The starting design was an 80-residue minibinder, modelled with two helices lying along a largely helical surface of its target, the mobilisation protein MobC from Bacillota.

Target sequence: MENRTEKITFRVTPSELKIIENKAKESNIKVSEYVRQSSLGKDIIVIRDLEELVKEVNAIGRNLNQLAILCHQGKITCLKLDYVENKLDKVWQSLNLLVIKTKRKRN

Starting design: SKTERAIRIVERLIRMLQRNAKMLGKLIAKEKSEEIKKILIRILNLVLMIIAGFKELKRLLEEIREEERRRAGGGSSSSN

Backbone model:
Amino acid sequence: MENRTEKITFRVTPSELKIIENKAKESNIKVSEYVRQSSLGKDIIVIRDLEELVKEVNAIGRNLNQLAILCHQGKITCLKLDYVENKLDKVWQSLNLLVIKTKRKRN
Amino acid sequence: SKTERAIRIVERLIRMLQRNAKMLGKLIAKEKSEEIKKILIRILNLVLMIIAGFKELKRLLEEIREEERRRAGGGSSSSN
């Protein structure tokens, strides 16, 4: 096991610093440790994030089965559709973040 | 590997969303209300866009997997 003997120094903008500090605080660790862990090949595509998306897509599938029943009864409502659309928008947002993270790992 | 497992999970997501798109197509075909049909079509288009996004993510992960395989199986031949 190697000792930590090397130092990395870089500059950030004030807004970048605030974001980094908030993220370290959310993880209850020092800023330097947060940056080190984030850089050292924590898989940017986190299996947990993908597994959460599986759960969300499963829930959407169940909602579509319910909409099929309501369709036969003539009872589909805009409120039920808004719910499904909002869930899909959140999936889209999470997916875009994962794509960005994956492109950064390649760089 | 994590990258290989990530690819398999993304493939599963694509299949699940393709099934969702098929269900939406059936609902659109049966729906009598033009207002509801327009919303369903908007939702279908969103599902199709998400599928395309997961296919792009899969492609990126496959490139990472290929790089990992080159480093593990023949590092000196790949790096020069």
């Amino acid at each position: 096991m190697e000792n930590r003997t090397e130092k990395i120094t870089f500059r950030v903008t004030p807004s970048e610093l605030k974001i980094i500090e908030n993220k370290a605080k959310e993880s209850n660790i020092k800023v330097s440790e947060y940056v080190r862990q984030s850089s050292l090949g924590k898989d940017i595509i986190v299996i947990r994030d993908l597994e959460e998306l599986v759960k969300e897509v499963n829930a959407i599938g169940r909602n579509l089965n319910q909409l099929a029943i309501l369709c036969h009864q003539g009872k589909i409502t805009c409120l039920k559709l808004d719910y499904v659309e909002n869930k899909l928008d959140k999936v889209w947002q999470s997916l875009n973040l994962l794509v960005i993270k994956t492109k950064r790992k390649r760089n | 590997s994590k990258t290989e497992r990530a690819i398999r999970i993304v493939e599963r997501l694509i299949r699940m969303l393709q099934r969702n798109a098929k269900m939406l197509g059936k609902l659109i075909a049966k729906e009598k209300s033009e207002e509801i049909k327009k919303i369903l079509i908007r939702i279908l288009n969103l599902v199709l866009m998400i599928i395309a996004g997961f296919k792009e993510l899969k492609r990126l992960l496959e490139e990472i997997r290929e790089e990992e395989r080159r480093r593990a199986g023949g590092g000196s031949s790949s790096s020069n």

All structures and binding outcomes described here were computed, not measured.

The binder's first helix followed the target from about Ile47 to Cys71, and its second ran along the target from Ile76 to Arg106. Most of the interface was hydrophobic, with salt bridges joining binder Arg5, Arg42 and Glu63 to target Glu51, Glu85 and Arg106, respectively. Each trial mutated the best binder so far, called the baseline, and was compared with it.

Trial 1 made Lys30Arg in the first helix, where the lysine grazed target Cys71 and His72. The mutation was predicted to be tolerated, with no real gain, and was not kept. The arginine only brushed Cys71, so exchanging one long cation for another at this margin probably mattered little.

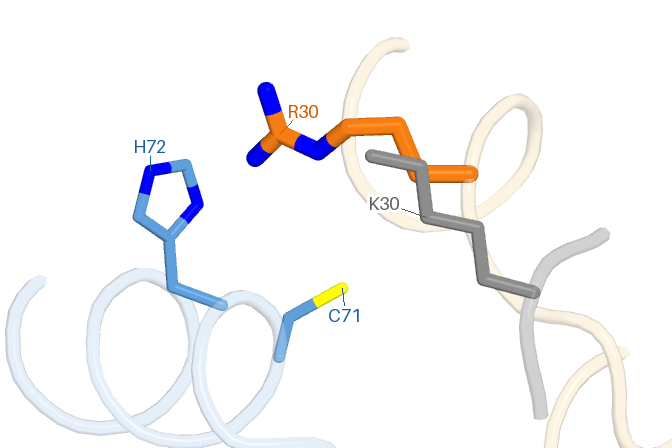
Lys30Arg near target Cys71 and His72, with the old side chain in gray, the new one in orange and target residues in blue. In every panel, a dashed line is a polar contact in that particular model; the text goes by what most predictions agree on, which may be fewer bonds.

In trial 2, Leu17His replaced a first-helix leucine that rested against target Val57. The variant ranked far worse than the baseline and was dropped. It could not be placed reliably on the target, so its contacts were unknown. A polar ring was probably a poor substitute for leucine against a nonpolar valine.

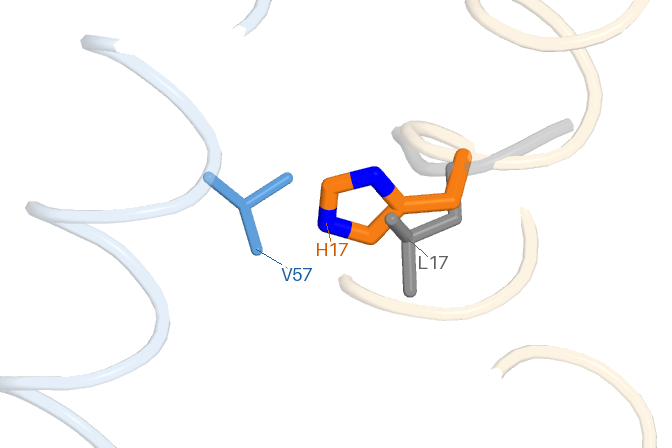
Leu17His beside target Val57, with the variant laid onto the baseline's pose.

Trial 3 tested Leu60Ile, late in the second helix, where the leucine lay against target Thr102, Lys103 and Arg106. Predicted binding was essentially unchanged, and leucine stayed. Isoleucine held on to Thr102 and Lys103 but not Arg106, suggesting that an aliphatic side chain of the same size could do much the same job.

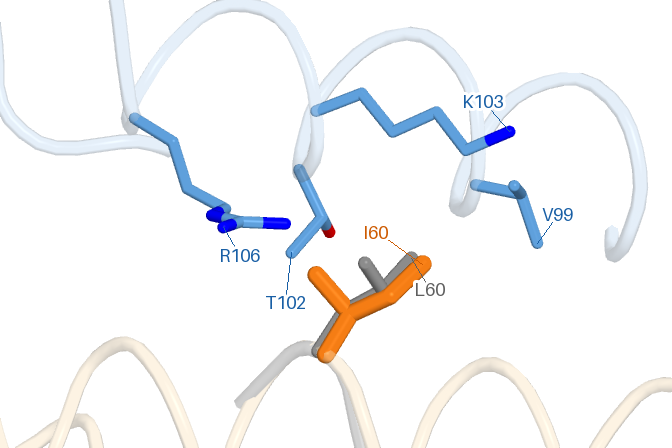
Leu60Ile with target Val99, Thr102, Lys103 and Arg106.

Leu60Phe, in trial 4, put an aromatic ring in place of that same leucine beside target Thr102, Lys103 and Arg106. It underperformed in silico and was set aside. The phenylalanine met target Val99 and Lys103, giving up Thr102 and Arg106, while binder Ile43 picked up target Val84. The larger, flatter side chain seemed to fit less well despite being hydrophobic.

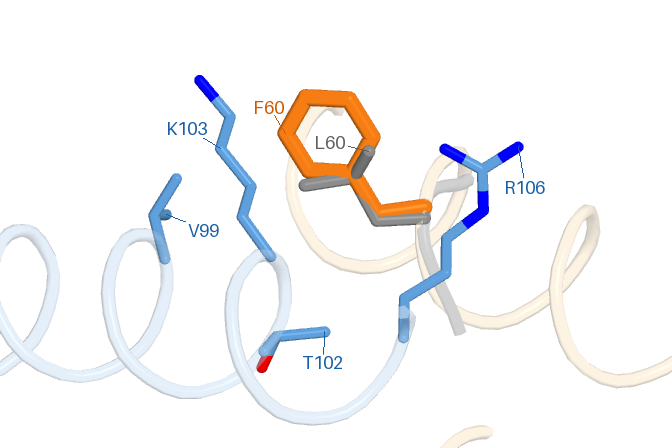
Leu60Phe with target Val99, Thr102, Lys103 and Arg106.

Trial 5 introduced Phe54Gln in the second helix. The phenylalanine touched target Leu53 and Leu95, linking the two stretches of target that the binder covered. The mutation was predicted to be severely damaging and was discarded. No dependable model of the complex emerged, but a smaller, polar amide would plausibly leave those leucines poorly covered.

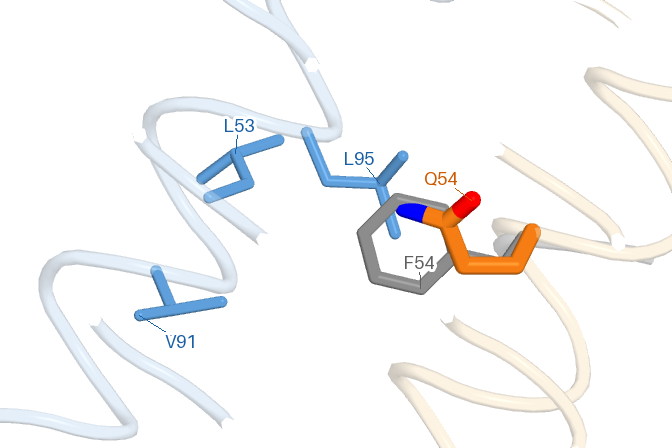
Phe54Gln among target Leu53, Val91 and Leu95.

In trial 6, Phe54Tyr added a hydroxyl to the ring that lay against target Leu53 and Leu95. This variant ranked far below the baseline, so phenylalanine remained. Its position on the target was again uncertain. Taken with the glutamine result, this suggested a nonpolar site that resisted burying a polar group even when the ring was preserved.

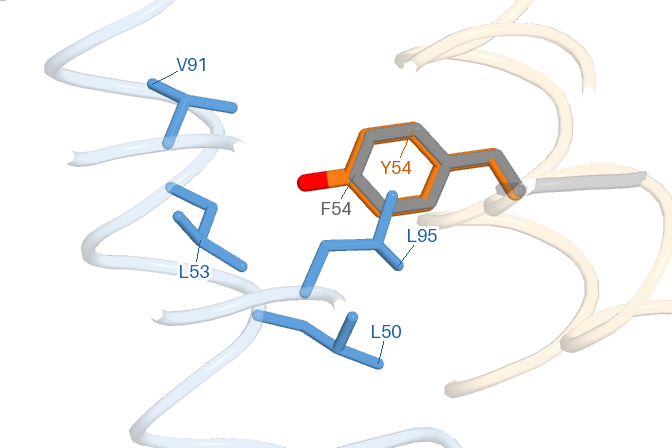
Phe54Tyr among target Leu50, Leu53, Val91 and Leu95.

Trial 7 made Met23Glu in the first helix, where methionine had only glancing contact with target Leu64, Asn65 and Ala68. The change was predicted to impair binding and was not adopted. Glutamate found no lasting partner. Further along the helix, binder Arg5 and Ile9 lost target Ile47, and binder Met16 lost target Val54. A charge beside the hydrophobic interface may have disturbed how the helix sat.

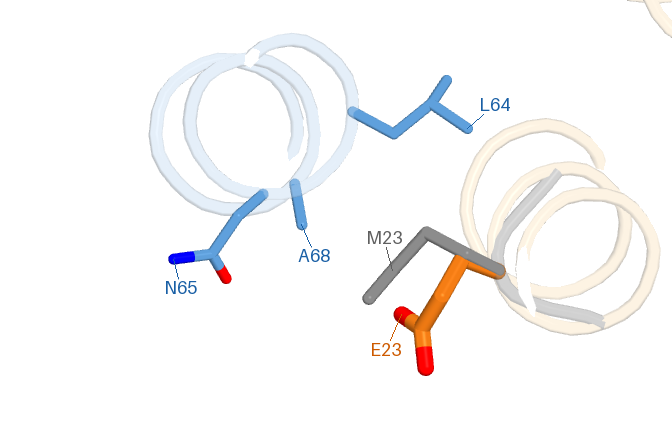
Met23Glu near target Leu64, Asn65 and Ala68.

Trial 8, Leu60His, returned to the second-helix leucine that contacted target Thr102, Lys103 and Arg106. It underperformed by a wide margin in silico and was dropped. There was no trustworthy bound structure to inspect. With isoleucine tolerated and phenylalanine worse, the likely reading was that a ring fitted poorly here and a polar ring more poorly still.

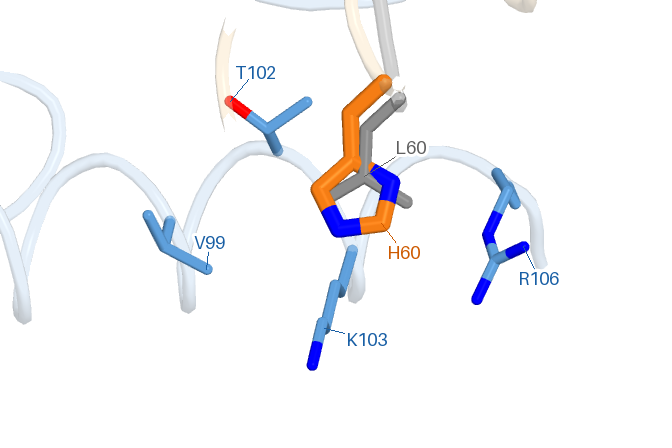
Leu60His with target Val99, Thr102, Lys103 and Arg106.

In trial 9, Leu61Ala shortened the neighbouring binder leucine, which leaned on target Thr102. The variant ranked worse, leaving the baseline as it was. Alanine made no consistent contact with the target. Binder Met16 also lost target Val54, although binder Ile43 gained target Val84. The leucine's bulk may have supported packing at this end of the second helix.

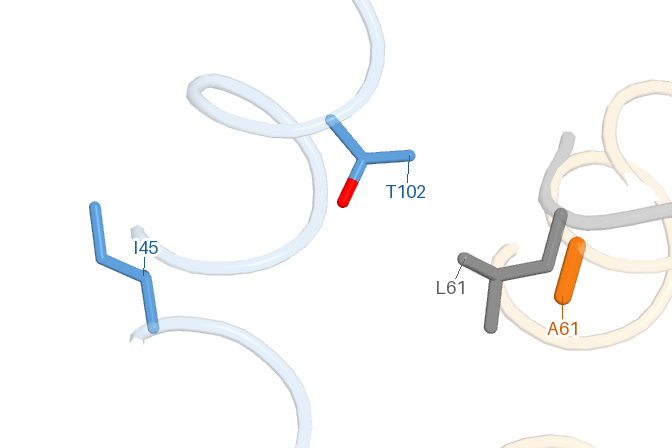
Leu61Ala near target Ile45 and Thr102.

Trial 10 tested Ile43Val, earlier in the second helix, where isoleucine sat against target Leu81 and Glu85. The mutation was predicted to be damaging and was not kept. Valine merely skimmed target Val84, Glu85 and Leu88 and no longer reached Leu81. Removing a single carbon apparently left the side chain too short to fill the space.

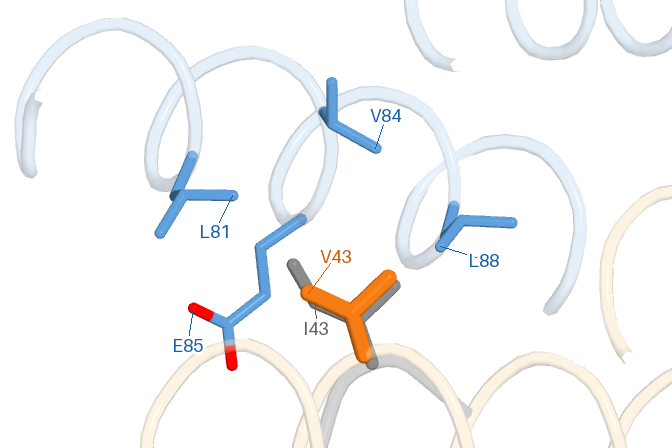
Ile43Val with target Leu81, Val84, Glu85 and Leu88.

Trial 11 made Asn20Tyr in the first helix, where asparagine touched target Leu64. It was predicted to improve binding, and the variant became the baseline. Tyrosine lay across target Val57, Gly61 and Leu64 and hydrogen-bonded to the backbone of Val57. Elsewhere, binder Ile43 gained target Val84 and binder Met16 lost target Val54. Having no side chain, glycine leaves a hollow on a helix surface, and the ring probably filled space that asparagine had left open.

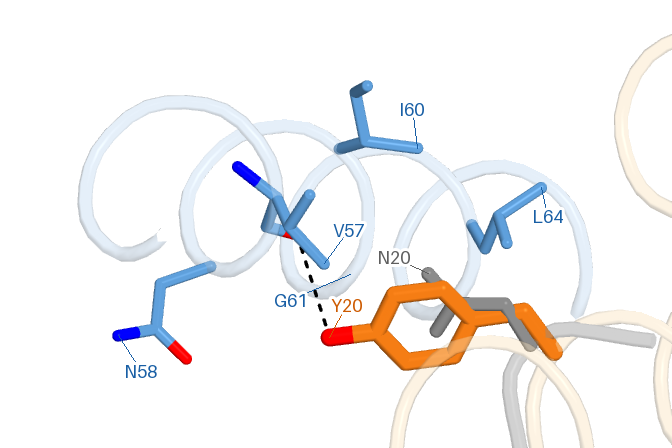
Asn20Tyr with target Val57, Asn58, Ile60, Gly61 and Leu64.

In trial 12, Met49Lys changed a second-helix methionine that rested on target Trp92. The variant outperformed the baseline in silico, so Lys49 was carried forward with Tyr20. Lysine lay against the same tryptophan, and the contacts alone did not explain the gain. Its carbon chain may have preserved the packing while its charged tip favored solvent or the face of the aromatic ring.

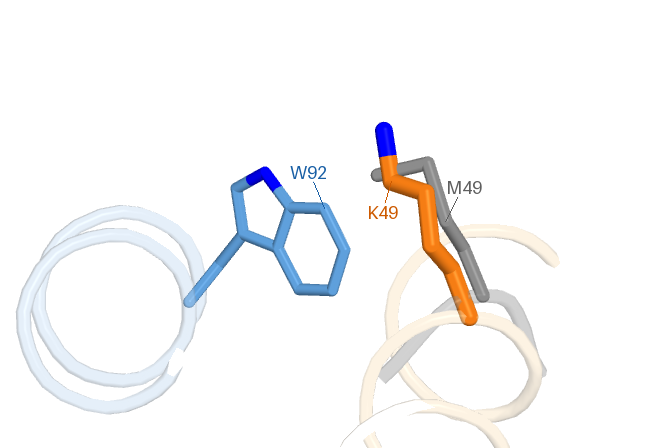
Met49Lys beside target Trp92.

Trial 13 introduced Lys37Arg near the start of the second helix, where lysine had no persistent contact with the target. The variant ranked about level with the baseline and was not adopted. Arginine likewise stayed clear of the target, which probably explained the indifference. A salt bridge appeared far away, between binder Glu67 and target Arg106, without an evident benefit.

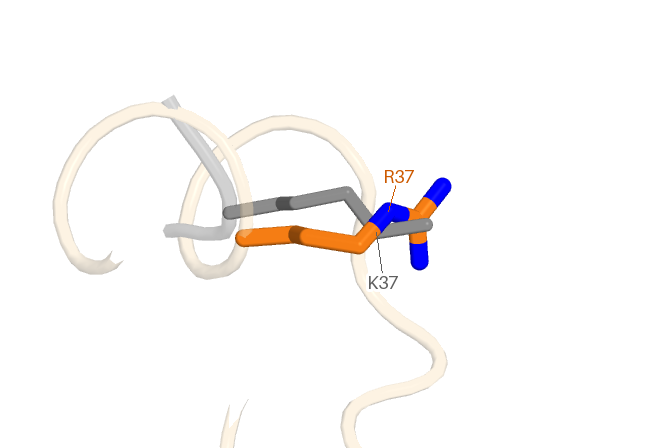
Lys37Arg on the binder, with no target residue near enough to be drawn.

Leu13Tyr, in trial 14, replaced a first-helix leucine nestled against target Leu53, Val54 and Val57. It was predicted to impair binding, and leucine was retained. Tyrosine kept Val54 and Val57 but traded Leu53 for packing and a hydrogen bond with target Asn58. Binder Tyr20 gained hydrogen bonds to target Asn65 and the Gly61 backbone, whereas binder Arg5 and Ile9 lost target Ile47 and binder Met16 lost target Asn58. The larger ring probably shifted the helix, costing packing that the new hydrogen bonds did not repay.

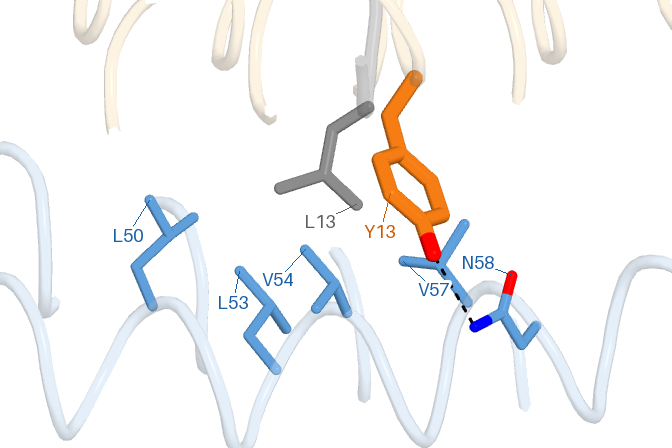
Leu13Tyr with target Leu50, Leu53, Val54, Val57 and Asn58.

Trial 15 tested Arg12Val, at a first-helix arginine in light contact with target Val54. The effect on predicted binding was negligible, and the baseline stood. Valine did not engage the target in any sustained way, suggesting that neither the arginine's reach nor its charge had contributed much.

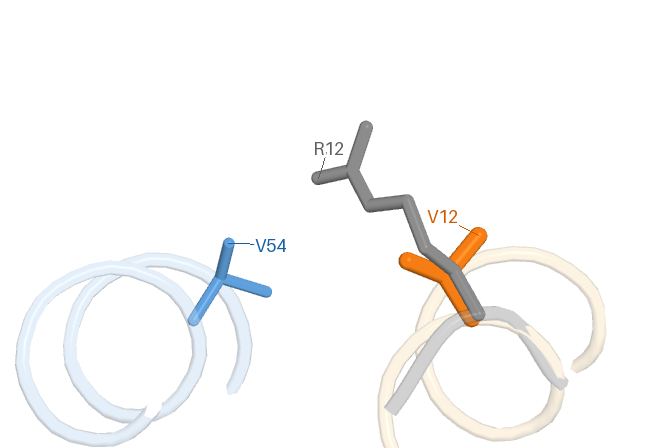
Arg12Val near target Val54.

In trial 16, Leu27Ile altered a leucine late in the first helix that met target Leu67, Ala68 and Cys71. The mutation was predicted to be advantageous and joined Tyr20 and Lys49 in the baseline. Isoleucine touched the same residues, and binder Glu67 formed a salt bridge with target Arg106. That bridge had brought no gain in trial 13, so the contacts gave no clear explanation. The different branching may simply have fitted this patch more closely.

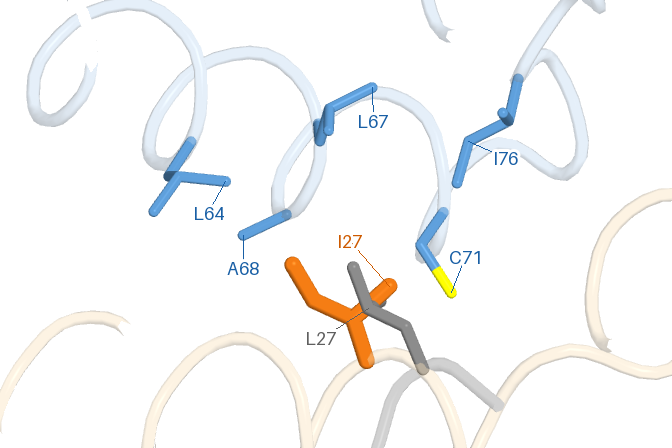
Leu27Ile with target Leu64, Leu67, Ala68, Cys71 and Ile76.

Trial 17, Lys2Glu, reversed a charge at the start of the first helix, where lysine hydrogen-bonded to target Gln37 and lay against target Asp43. The variant ranked about the same and was not kept. Glutamate only grazed target Ile47, and the bridge from binder Glu67 to target Arg106 disappeared. These peripheral polar contacts seemed to be worth little, perhaps because water competed for them.

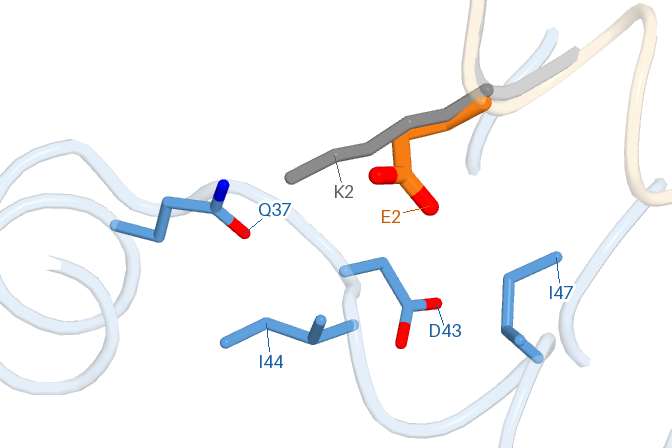
Lys2Glu near target Gln37, Asp43, Ile44 and Ile47.

Trial 18 made Glu63Trp in the second helix, where glutamate both lay against target Arg106 and formed a salt bridge with it. The change was predicted to be tolerated but no improvement, so glutamate stayed. Tryptophan still contacted Arg106, though neither it nor binder Glu67 made a salt bridge there, and binder Ile43 lost target Val84. Either the ring's contact with arginine offset those losses, or they mattered little.

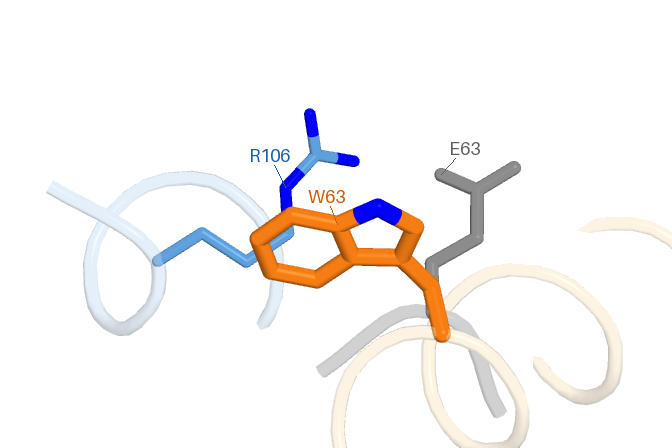
Glu63Trp beside target Arg106.

The best design overall was Asn20Tyr/Leu27Ile/Met49Lys. It ranked far better than the starting design, and its interface was predicted with confidence.

Final design: SKTERAIRIVERLIRMLQRYAKMLGKIIAKEKSEEIKKILIRILNLVLKIIAGFKELKRLLEEIREEERRRAGGGSSSSN

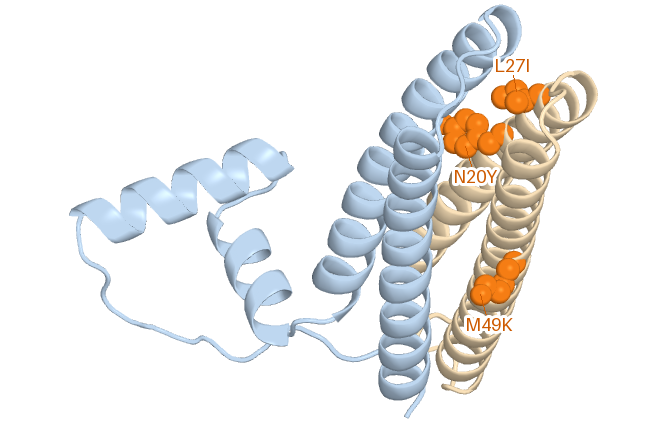
The whole final complex, with the target in pale blue, the binder in pale orange and the side chains of Asn20Tyr/Leu27Ile/Met49Lys as orange spheres.

Against MobC, the predictions favored a continuous hydrophobic face across both binder helices. On the first, that meant leucines at positions 13 and 17 around target Val57, tyrosine at 20 covering target Gly61 and bonding to the nearby backbone, and isoleucine at 27 against target Leu67, Ala68 and Cys71. On the second, it meant isoleucine at 43 reaching target Leu81, phenylalanine at 54 against target Leu53 and Leu95, leucine or isoleucine at 60 by target Lys103, and leucine at 61. Position 49 was an exception, with lysine preferred to methionine against target Trp92.

The changes to avoid, by the same predictions, were polar groups at binder positions 17 and 54, glutamate in place of methionine at 23, tyrosine at 13, rings at 60, and shorter side chains at 43 and 61. Peripheral positions 2, 12, 30, 37 and 63 each accepted the one substitution tried, without gain. Overall, predicted binding appeared to depend more on a close fit along the target's nonpolar surface than on extra hydrogen bonds or salt bridges at its edges.